Mutating a nanobody against Peptidase M15

The starting design is a 114-residue nanobody that sits across helices and strands of its target, Peptidase M15 from Prevotella ruminicola.

Target sequence: MWLEVLRKRYNERYGHAEPVVINSGYRSPQLNRKVGGEPTSNHLTGCAADIRVYGKEQLLRYATILLDYADETHQDFDELLMEKNRHNKPWLHFAVRPQGNRRKTDFMVV

Starting nanobody: QVQLVESGGGLVQAGGSLRLSCAASGSVDNIVVEGWYRQAPGKQRELVAAIFKDGRTEYADSVKGRFTLSRDNAKNTVYLQMNSLKPEDTAVYYCNVIGDRTYWGQGTQVTVSS

Structure prediction before any mutation:
């Protein structure tokens, strides 16, 4: 639902026919520990996606589309985290739970 | 309720300068990104400039070297200094703050005549 809205609105607004690419979804407990994930990670329950972006401009375009959609539809997400690695490569972590969504938004190095 | 109030738009000749201001009417919790977008007639809204909570900035290629984003923390205000303006810069400019939620300003018109 949310990712299809993102794909559609991005392509309409910016004139591209590009897929939304997910670099990481569900993580097993073993993989989550290997990549340094938190024990309570939304990836462990399949509630999160790490969405590939090319640069901080696309990061912001994706974030604003999802945030606007949440506000327009009065829906909550759990996490919208603009993340980057130590080499300044960004991605968008987006999570929605069945219940208990917190609307946690941040920008961080992971 | 937090409102973003934009000012500083107007009509200017090509080669001129304008300074846009965006002031928040209250405290935004956990500010993550502050910036400016613009939308020209018949076009989609595009990023102009943004500053992230770590202090790093991002500029659209079309404005690099001409536009400068800055923040006055004491006034809780974000500025966009626009130099060497071109007719292509004509658009409605919107302030955006991402924090506890997303906030958009009402927009301010910038018109650059040739």
């Amino acid at each position: 639902m949310w990712l299809e809205v993102l794909r559609k609105r991005y392509n309409e607004r910016y004139g591209h026919a590009e897929p939304v690419v997910i670099n990481s979804g569900y993580r097993s407990p073993q993989l989550n520990r290997k990549v340094g994930g938190e024990p309570t990670s939304n990836h462990l329950t399949g509630c999160a996606a790490d969405i590939r972006v090319y640069g901080k401009e696309q990061l912001l375009r994706y974030a604003t589309i999802l945030l606007d959609y949440a506000d327009e539809t009065h829906q909550d997400f759990d996490e919208l985290l603009m993340e980057k690695n130590r080499h300044n490569k960004p991605w968008l972590h987006f999570a929605v739970r069945p219940q208990g969504n917190r609307r946690k938004t941040d920008f961080m190095v992971v | 309720q937090v409102q973003l109030v934009e000012s500083g738009g107007g009509l200017v000749q090509a080669g001129g300068s304008l300074r846009l201001s965006c002031a928040a009417s209250g405290s935004v919790d956990n500010i993550v990104v502050e910036g400016w977008y613009r939308q020209a007639p018949g076009k989609q809204r595009e990023l102009v400039a943004a500053i992230f909570k770590d202090g790093r900035t991002e500029y659209a290629d079309s404005v690099k070297g001409r536009f400068t984003l800055s923040r006055d923390n004491a006034k809780n205000t974000v500025y966009l200094q626009m130099n060497s303006l071109k007719p292509e810069d004509t658009a409605v400019y919107y302030c955006n703050v991402i924090g506890d939620r997303t906030y958009w300003g009402q927009g301010t018109q910038v018109t650059v005549s040739s």

Residues are numbered sequentially along each chain, not by an antibody scheme. Every structure and every effect on binding here is computed, not measured.

In the binder's CDR1, V32 rests on target M82, T105, D106 and F107, and V33 on L60 and M82. In CDR2, F52 lies against target K56, L60 and F107, while K53 and D54 form salt bridges with target D106 and K84, respectively. In CDR3, I98 and T102 meet target L67, and R101 pairs with D71. The framework also reaches the target, through Q44, R45, L47 and W104. Each candidate is compared with the baseline, the best design so far.

1. Problem: Is complex formation favoured or disfavoured by R to P at position 56? Solution: Neither, by prediction, so the baseline stands. This CDR2 arginine sits near the like-charged target K84, whereas proline only grazes target K56 and F107. Any relief from repulsion may be offset, since binder D54 loses its salt bridge to K84 and both K53 and D54 leave F107.

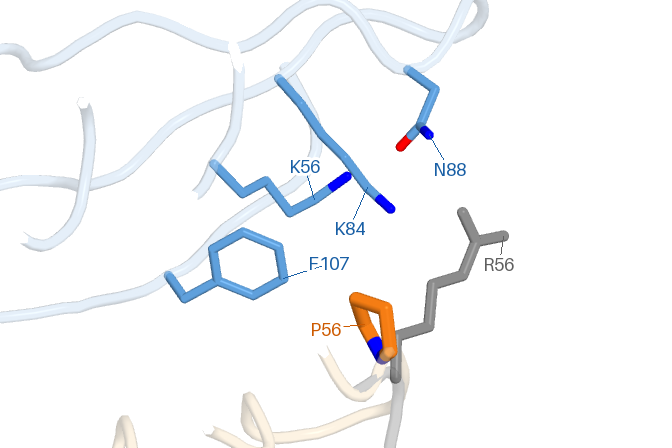
R to P at position 56 beside target K56, K84 and F107, with the old side chain gray, the new one orange and target residues blue. Throughout, dashed lines are the polar contacts of just the one model drawn; the discussion ignores those that don't recur across predictions.

2. Problem: What happens if we go with V to F at position 32, K to I at 53 and T to K at 102? Solution: Predicted binding gets far weaker, and the baseline stays. The candidate cannot be placed reliably, so its contacts are unknown. Crowding around target M82 and loss of the charge that pairs with target D106 are plausible causes, but neither is isolated.

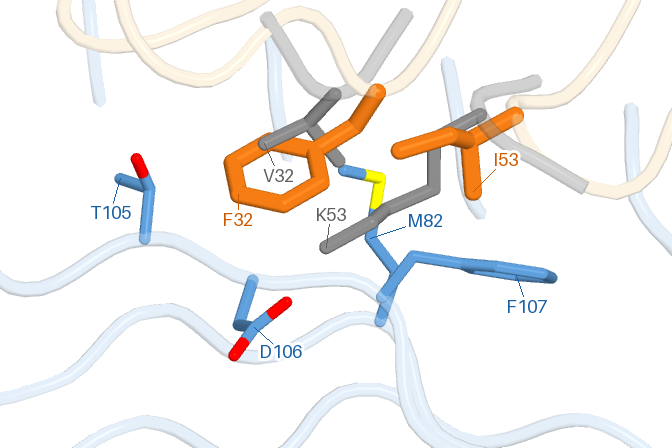
V to F at position 32 and K to I at 53, with target M82, T105, D106 and F107.

3. Problem: How does a candidate with V to F at position 32, E to D at 58, G to R at 99 and T to I at 102 fare? Solution: It is predicted to fare worse and is dropped. Binder D58 and R99 gain hydrogen bonds to target E57 and T105, and I102 reaches T64 as W104 leaves it. But F32, despite its size, loses valine's contacts with target M82 and F107. The ring may fit poorly, though the other mutations could contribute.

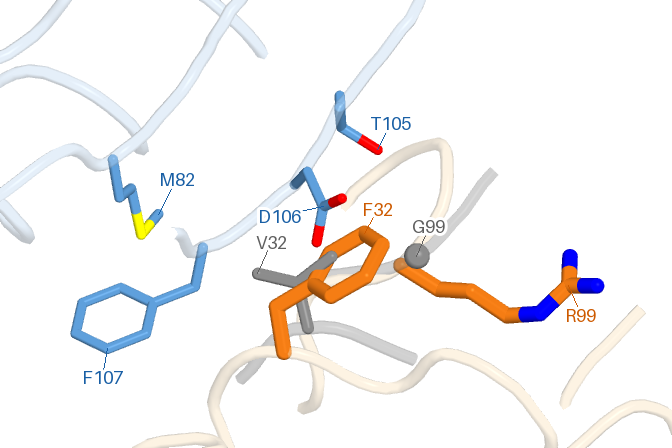
V to F at position 32 and G to R at 99, with target M82, T105, D106 and F107.

4. Problem: Would I to L at position 98 hurt how the binder sticks? Solution: No real effect is predicted, and isoleucine stays. Both side chains lean on target L67 from CDR3, so this greasy contact seems indifferent to where the chain branches.

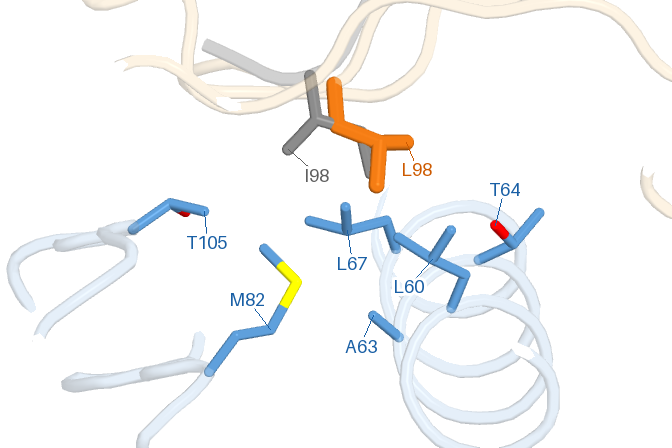
I to L at position 98, with target T64, L67 and M82.

5. Problem: Is G to A at position 99 likely to hurt the interaction? Solution: No, it is predicted to help, and this becomes the baseline. Glycine only brushes target T105, whereas alanine makes a backbone hydrogen bond to it. Binder D100 and T102 also gain backbone hydrogen bonds, to target R103 and D71. A methyl group cannot make such bonds itself, so it probably helps by steadying CDR3 in a suitable shape.

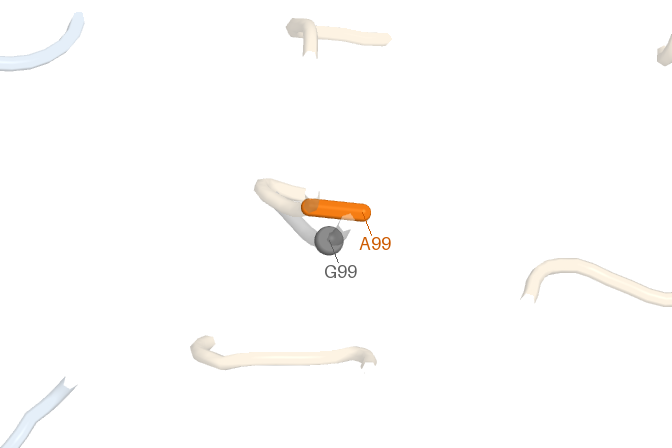
G to A at position 99, with no target residue close enough to be drawn.

6. Problem: What is the likely effect of F to Y at position 52? Solution: A predicted loss in binding, so phenylalanine stays. Tyrosine keeps target F107 but gives up K56 and L60, and binder K53 slips off F107. The added hydroxyl may be awkward in this largely nonpolar spot.

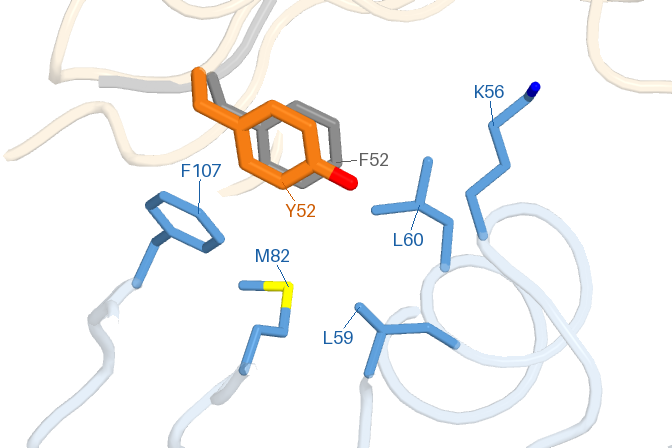
F to Y at position 52, with target K56, L60 and F107.

7. Problem: Is complex formation favoured or disfavoured by F to Q at position 52? Solution: Strongly disfavoured in the prediction, and the baseline holds. Glutamine also retains only target F107. Its polar amide is presumably a poor substitute for a flat, hydrophobic ring between target L60 and F107.

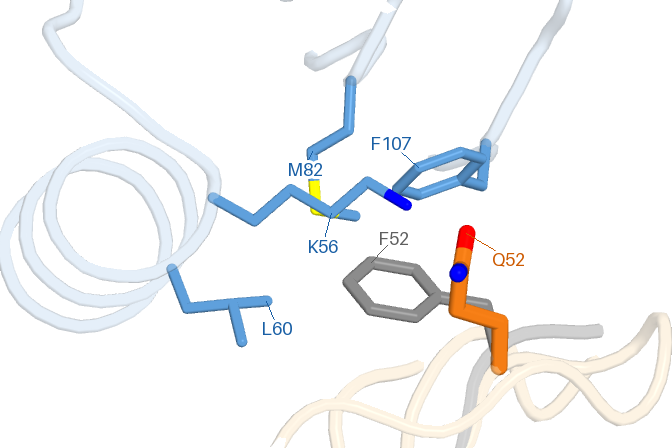
F to Q at position 52, with target K56, L60 and F107.

8. Problem: What happens with V to T at position 32, K to Y at 53 and A to T at 99? Solution: Computed binding gets far weaker, and none is kept. Binder T32 loses target M82 and T105, Y53 has no charge to pair with D106, and T99 loses the backbone bond to T105. Binder R101 also nears the like-charged target R103. The grip on this strand appears to loosen, with no single mutation identifiably responsible.

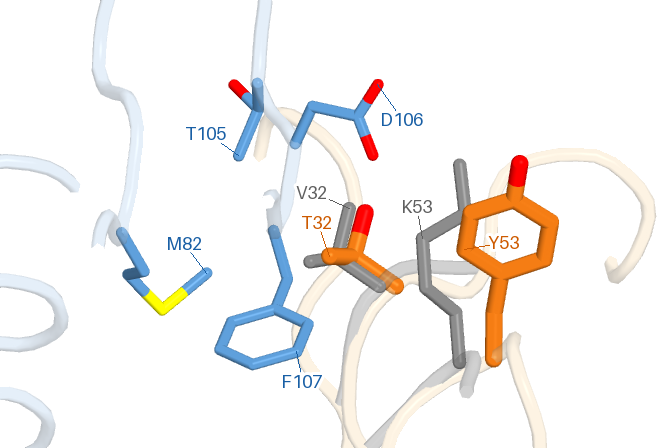
V to T at position 32 and K to Y at 53, with target M82, T105, D106 and F107.

9. Problem: How does a candidate with R to K at position 56, D to S at 100 and T to L at 102 fare? Solution: It fares better in the prediction, and all three enter the baseline. The new lysine still sits near target K84 but, unlike arginine, avoids target K56. Binder S100 keeps the backbone bond to R103, and L102 trades contacts with D68 and D71 for T64 while retaining L67. Binder I98 shifts from T64 to M82, which V32 leaves, and R101 settles against R103 despite their like charges. Less repulsion and rearranged packing may help, but the credit cannot be divided.

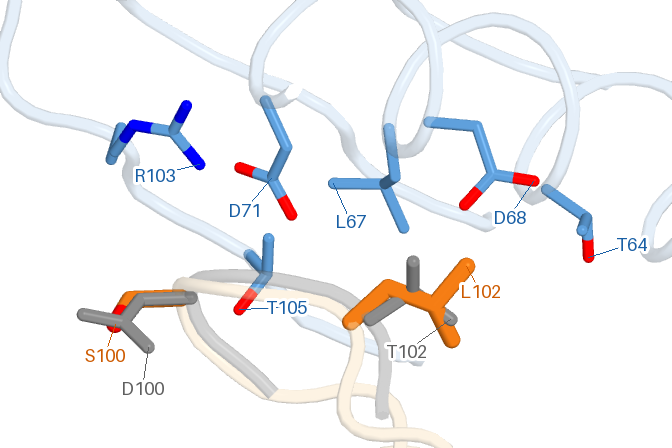
T to L at position 102 and D to S at 100, with target T64, L67, D68, D71 and R103.

10. Problem: Would V to I at position 33, F to E at 52, A to N at 99 and L to H at 102 hurt? Solution: Yes, they are predicted to hurt, so the baseline remains. Binder E52 gains salt bridges to target K56 and K84, I33 reaches F107, and H102 hydrogen-bonds to D68. However, position 52 loses L60, N99 loses the bond to T105, K53 and D54 leave F107, and I98 leaves M82. The gains apparently fail to cover these losses.

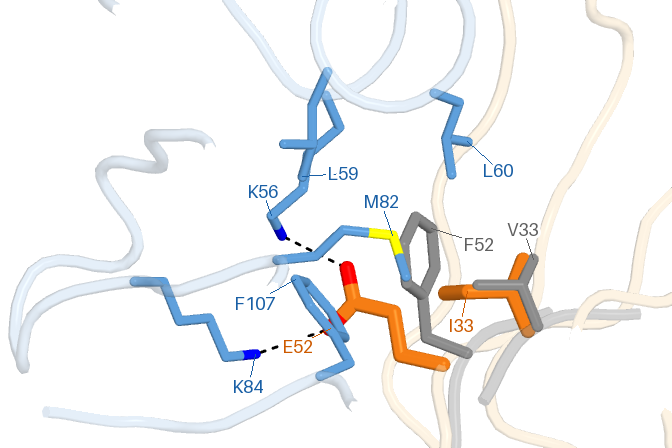
F to E at position 52 and V to I at 33, with target K56, L60, M82, K84 and F107.

11. Problem: Is A to G at position 50 likely to hurt the interaction? Solution: Yes, the prediction is weaker, and alanine stays. Either residue only skims target L60. Binder V32 replaces I98 on target M82 and Y37 gains a hydrogen bond to T64, which does not explain the decline. Glycine may leave CDR2 less well supported.

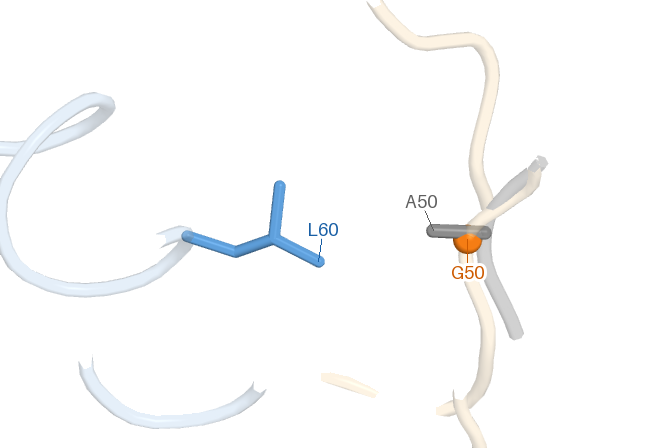
A to G at position 50, beside target L60.

12. Problem: What is the likely effect of L to I at position 102? Solution: No real change in predicted binding, so leucine stays. Isoleucine covers the same target T64 and L67 and adds D68, without evident benefit.

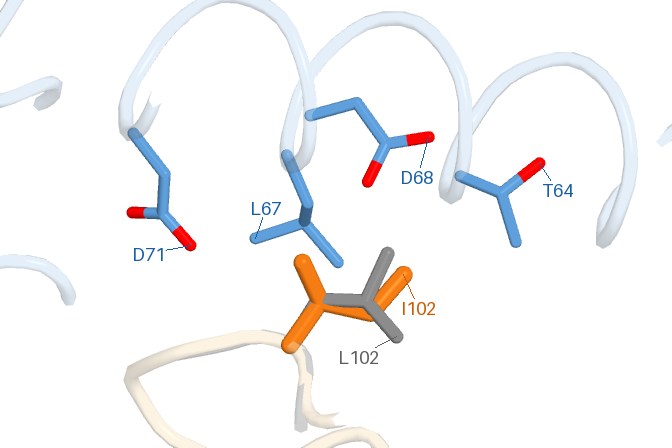
L to I at position 102, with target T64, L67 and D68.

13. Problem: Is complex formation favoured or disfavoured by L to S at position 102? Solution: Neither, as modelled, and the baseline is unchanged. Serine gives up target T64, keeps L67 and hydrogen-bonds to D68. This stretch of helix offers both greasy and polar partners, and they seem interchangeable.

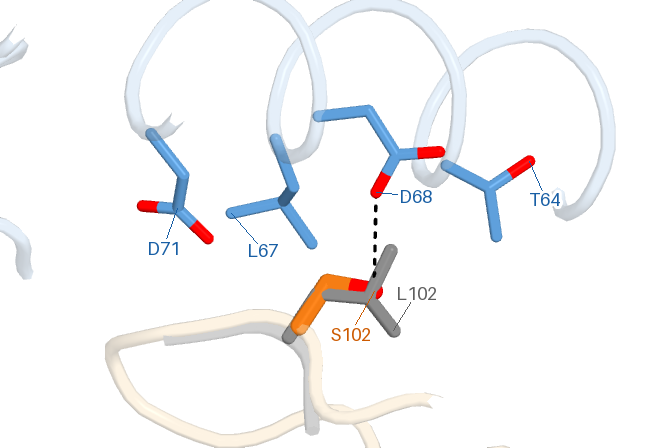
L to S at position 102, with target T64, L67 and D68.

14. Problem: What happens with E to D at position 58, A to S at 99 and L to S at 102? Solution: Predicted binding is roughly unchanged, and none is adopted. Binder D58 still meets target K56, S99 preserves the backbone bond to T105, and S102 again bonds to D68. Nearby packing reshuffles, with binder V32 replacing I98 on M82. Serine seems small enough for position 99, at least in this combination.

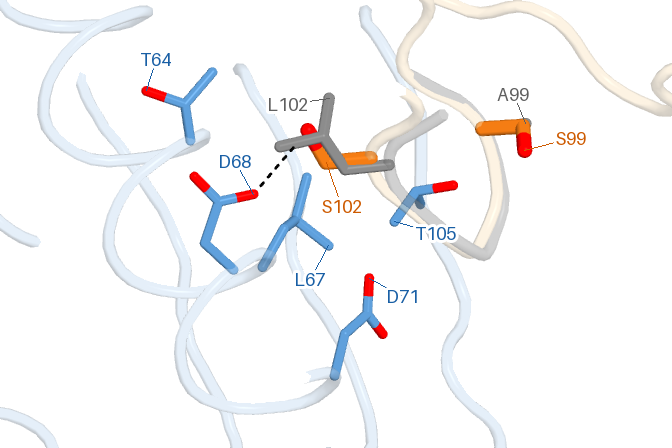
L to S at position 102 and A to S at 99, with target T64, L67, D68 and T105.

15. Problem: How does a candidate with D to G at position 54, K to E at 56, T to I at 57 and E to H at 58 fare? Solution: It is predicted to fare better and becomes the baseline. Binder E56 replaces a repulsion with salt bridges to target K56 and K84. G54 surrenders aspartate's contacts with K84 and F107, and binder K53 also leaves F107. Position 57 makes no lasting contact before or after, and H58 still rests on target K56. The charge reversal is the likeliest explanation, although it is not tested alone.

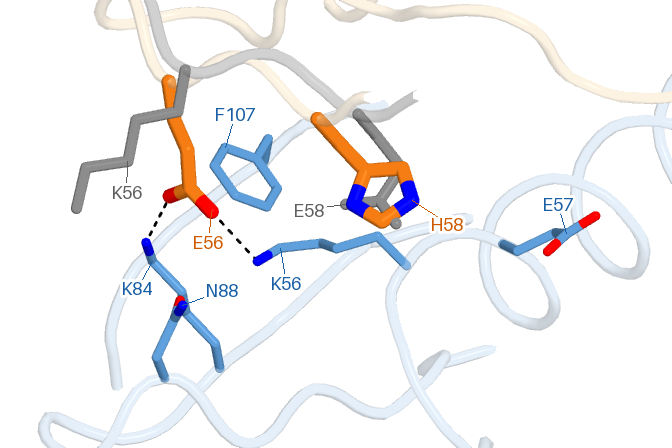
K to E at position 56 and E to H at 58, with target K56, E57 and K84.

16. Problem: With this CDR2, would F to Y at position 52 hurt? Solution: Yes, it is again predicted to hurt, and phenylalanine stays. This time tyrosine keeps target K56, L60 and F107 and adds a hydrogen bond to the K56 backbone, while binder R101 loses its packing against R103. The contacts explain little, though burying a hydroxyl may carry a cost in both backgrounds.

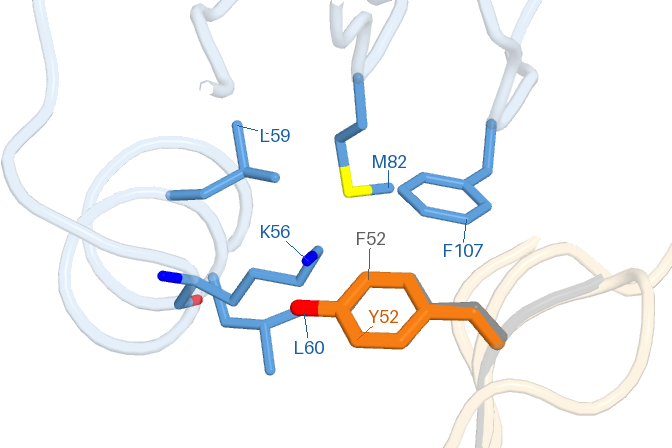
F to Y at position 52, with target K56, L60 and F107.

17. Problem: Is F to V at position 52 likely to hurt the interaction? Solution: Yes, computed binding falls, so the baseline holds. Valine touches F107 but no longer reaches target K56 or L60, and binder I98 leaves M82. New contacts from binder Y37, E56 and H58 do not compensate. Hydrophobicity without the ring's reach seems insufficient.

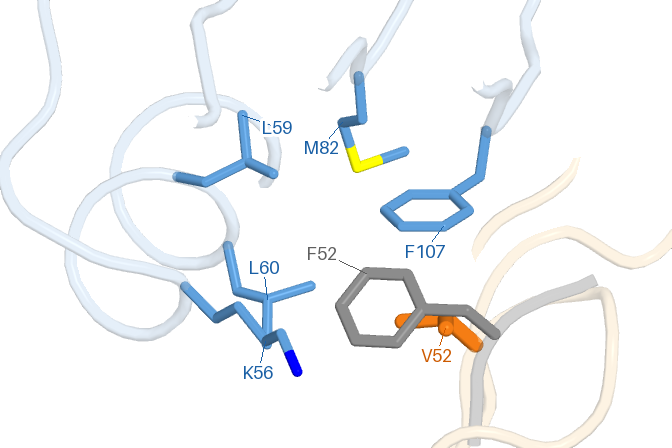
F to V at position 52, with target K56, L60 and F107.

18. Problem: What is the likely effect of E to Q at position 56, A to M at 99 and L to Y at 102? Solution: A predicted loss in binding, and none is kept. Binder Q56 makes hydrogen bonds to target K56 and K84 in place of salt bridges. M99 keeps the bond to T105, Y102 adds D68, and R101 gains a salt bridge to D76, while I98 leaves M82. Losing the negative charge plausibly matters, but so might the bulkier CDR3.

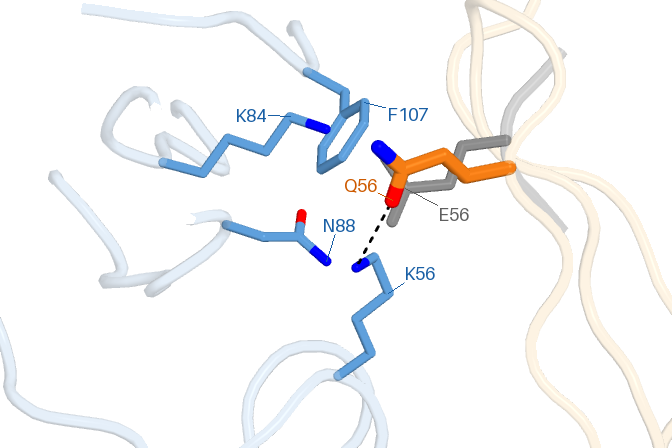
E to Q at position 56, with target K56, K84 and F107.

The best design is candidate 15, which has a confidently modelled interface and is predicted to bind far better than the start. It carries G54, E56, I57, H58, A99, S100 and L102.

Final nanobody: QVQLVESGGGLVQAGGSLRLSCAASGSVDNIVVEGWYRQAPGKQRELVAAIFKGGEIHYADSVKGRFTLSRDNAKNTVYLQMNSLKPEDTAVYYCNVIASRLYWGQGTQVTVSS

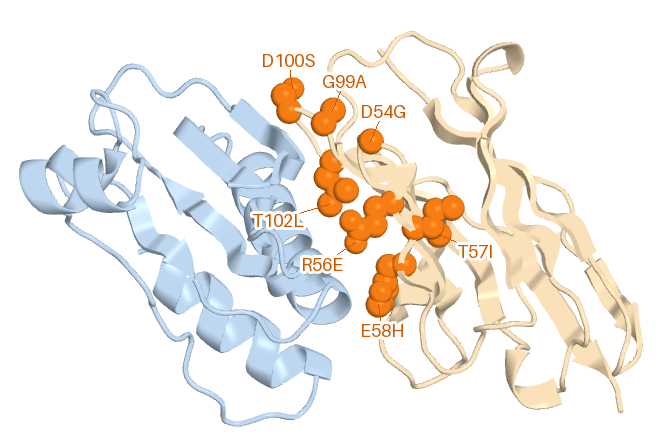
The final complex, with the target pale blue, the binder pale orange and the side chains that differ from the start as orange spheres.

What does this target want from a binder? The predictions favour a hydrophobic centre over target L60, M82, L67 and F107, supplied by binder V32, V33, F52 and an aliphatic residue at 98. Phenylalanine at 52 has the clearest support, since tyrosine, glutamine and valine each do worse alone. Around that centre, the favoured design matches charges, with binder E56 facing target K56 and K84, K53 facing D106, and R101 facing D71, though no single mutation proves these pairings.

In CDR3, the predictions favour alanine at 99, with backbone hydrogen bonds from this loop to target T105 and R103, while position 102 accepts leucine, isoleucine or serine. They argue against glycine at 50 or 99. Replacing V32 or K53, or putting anything larger than serine at 99, also looks risky, though those mutations appear only in combinations.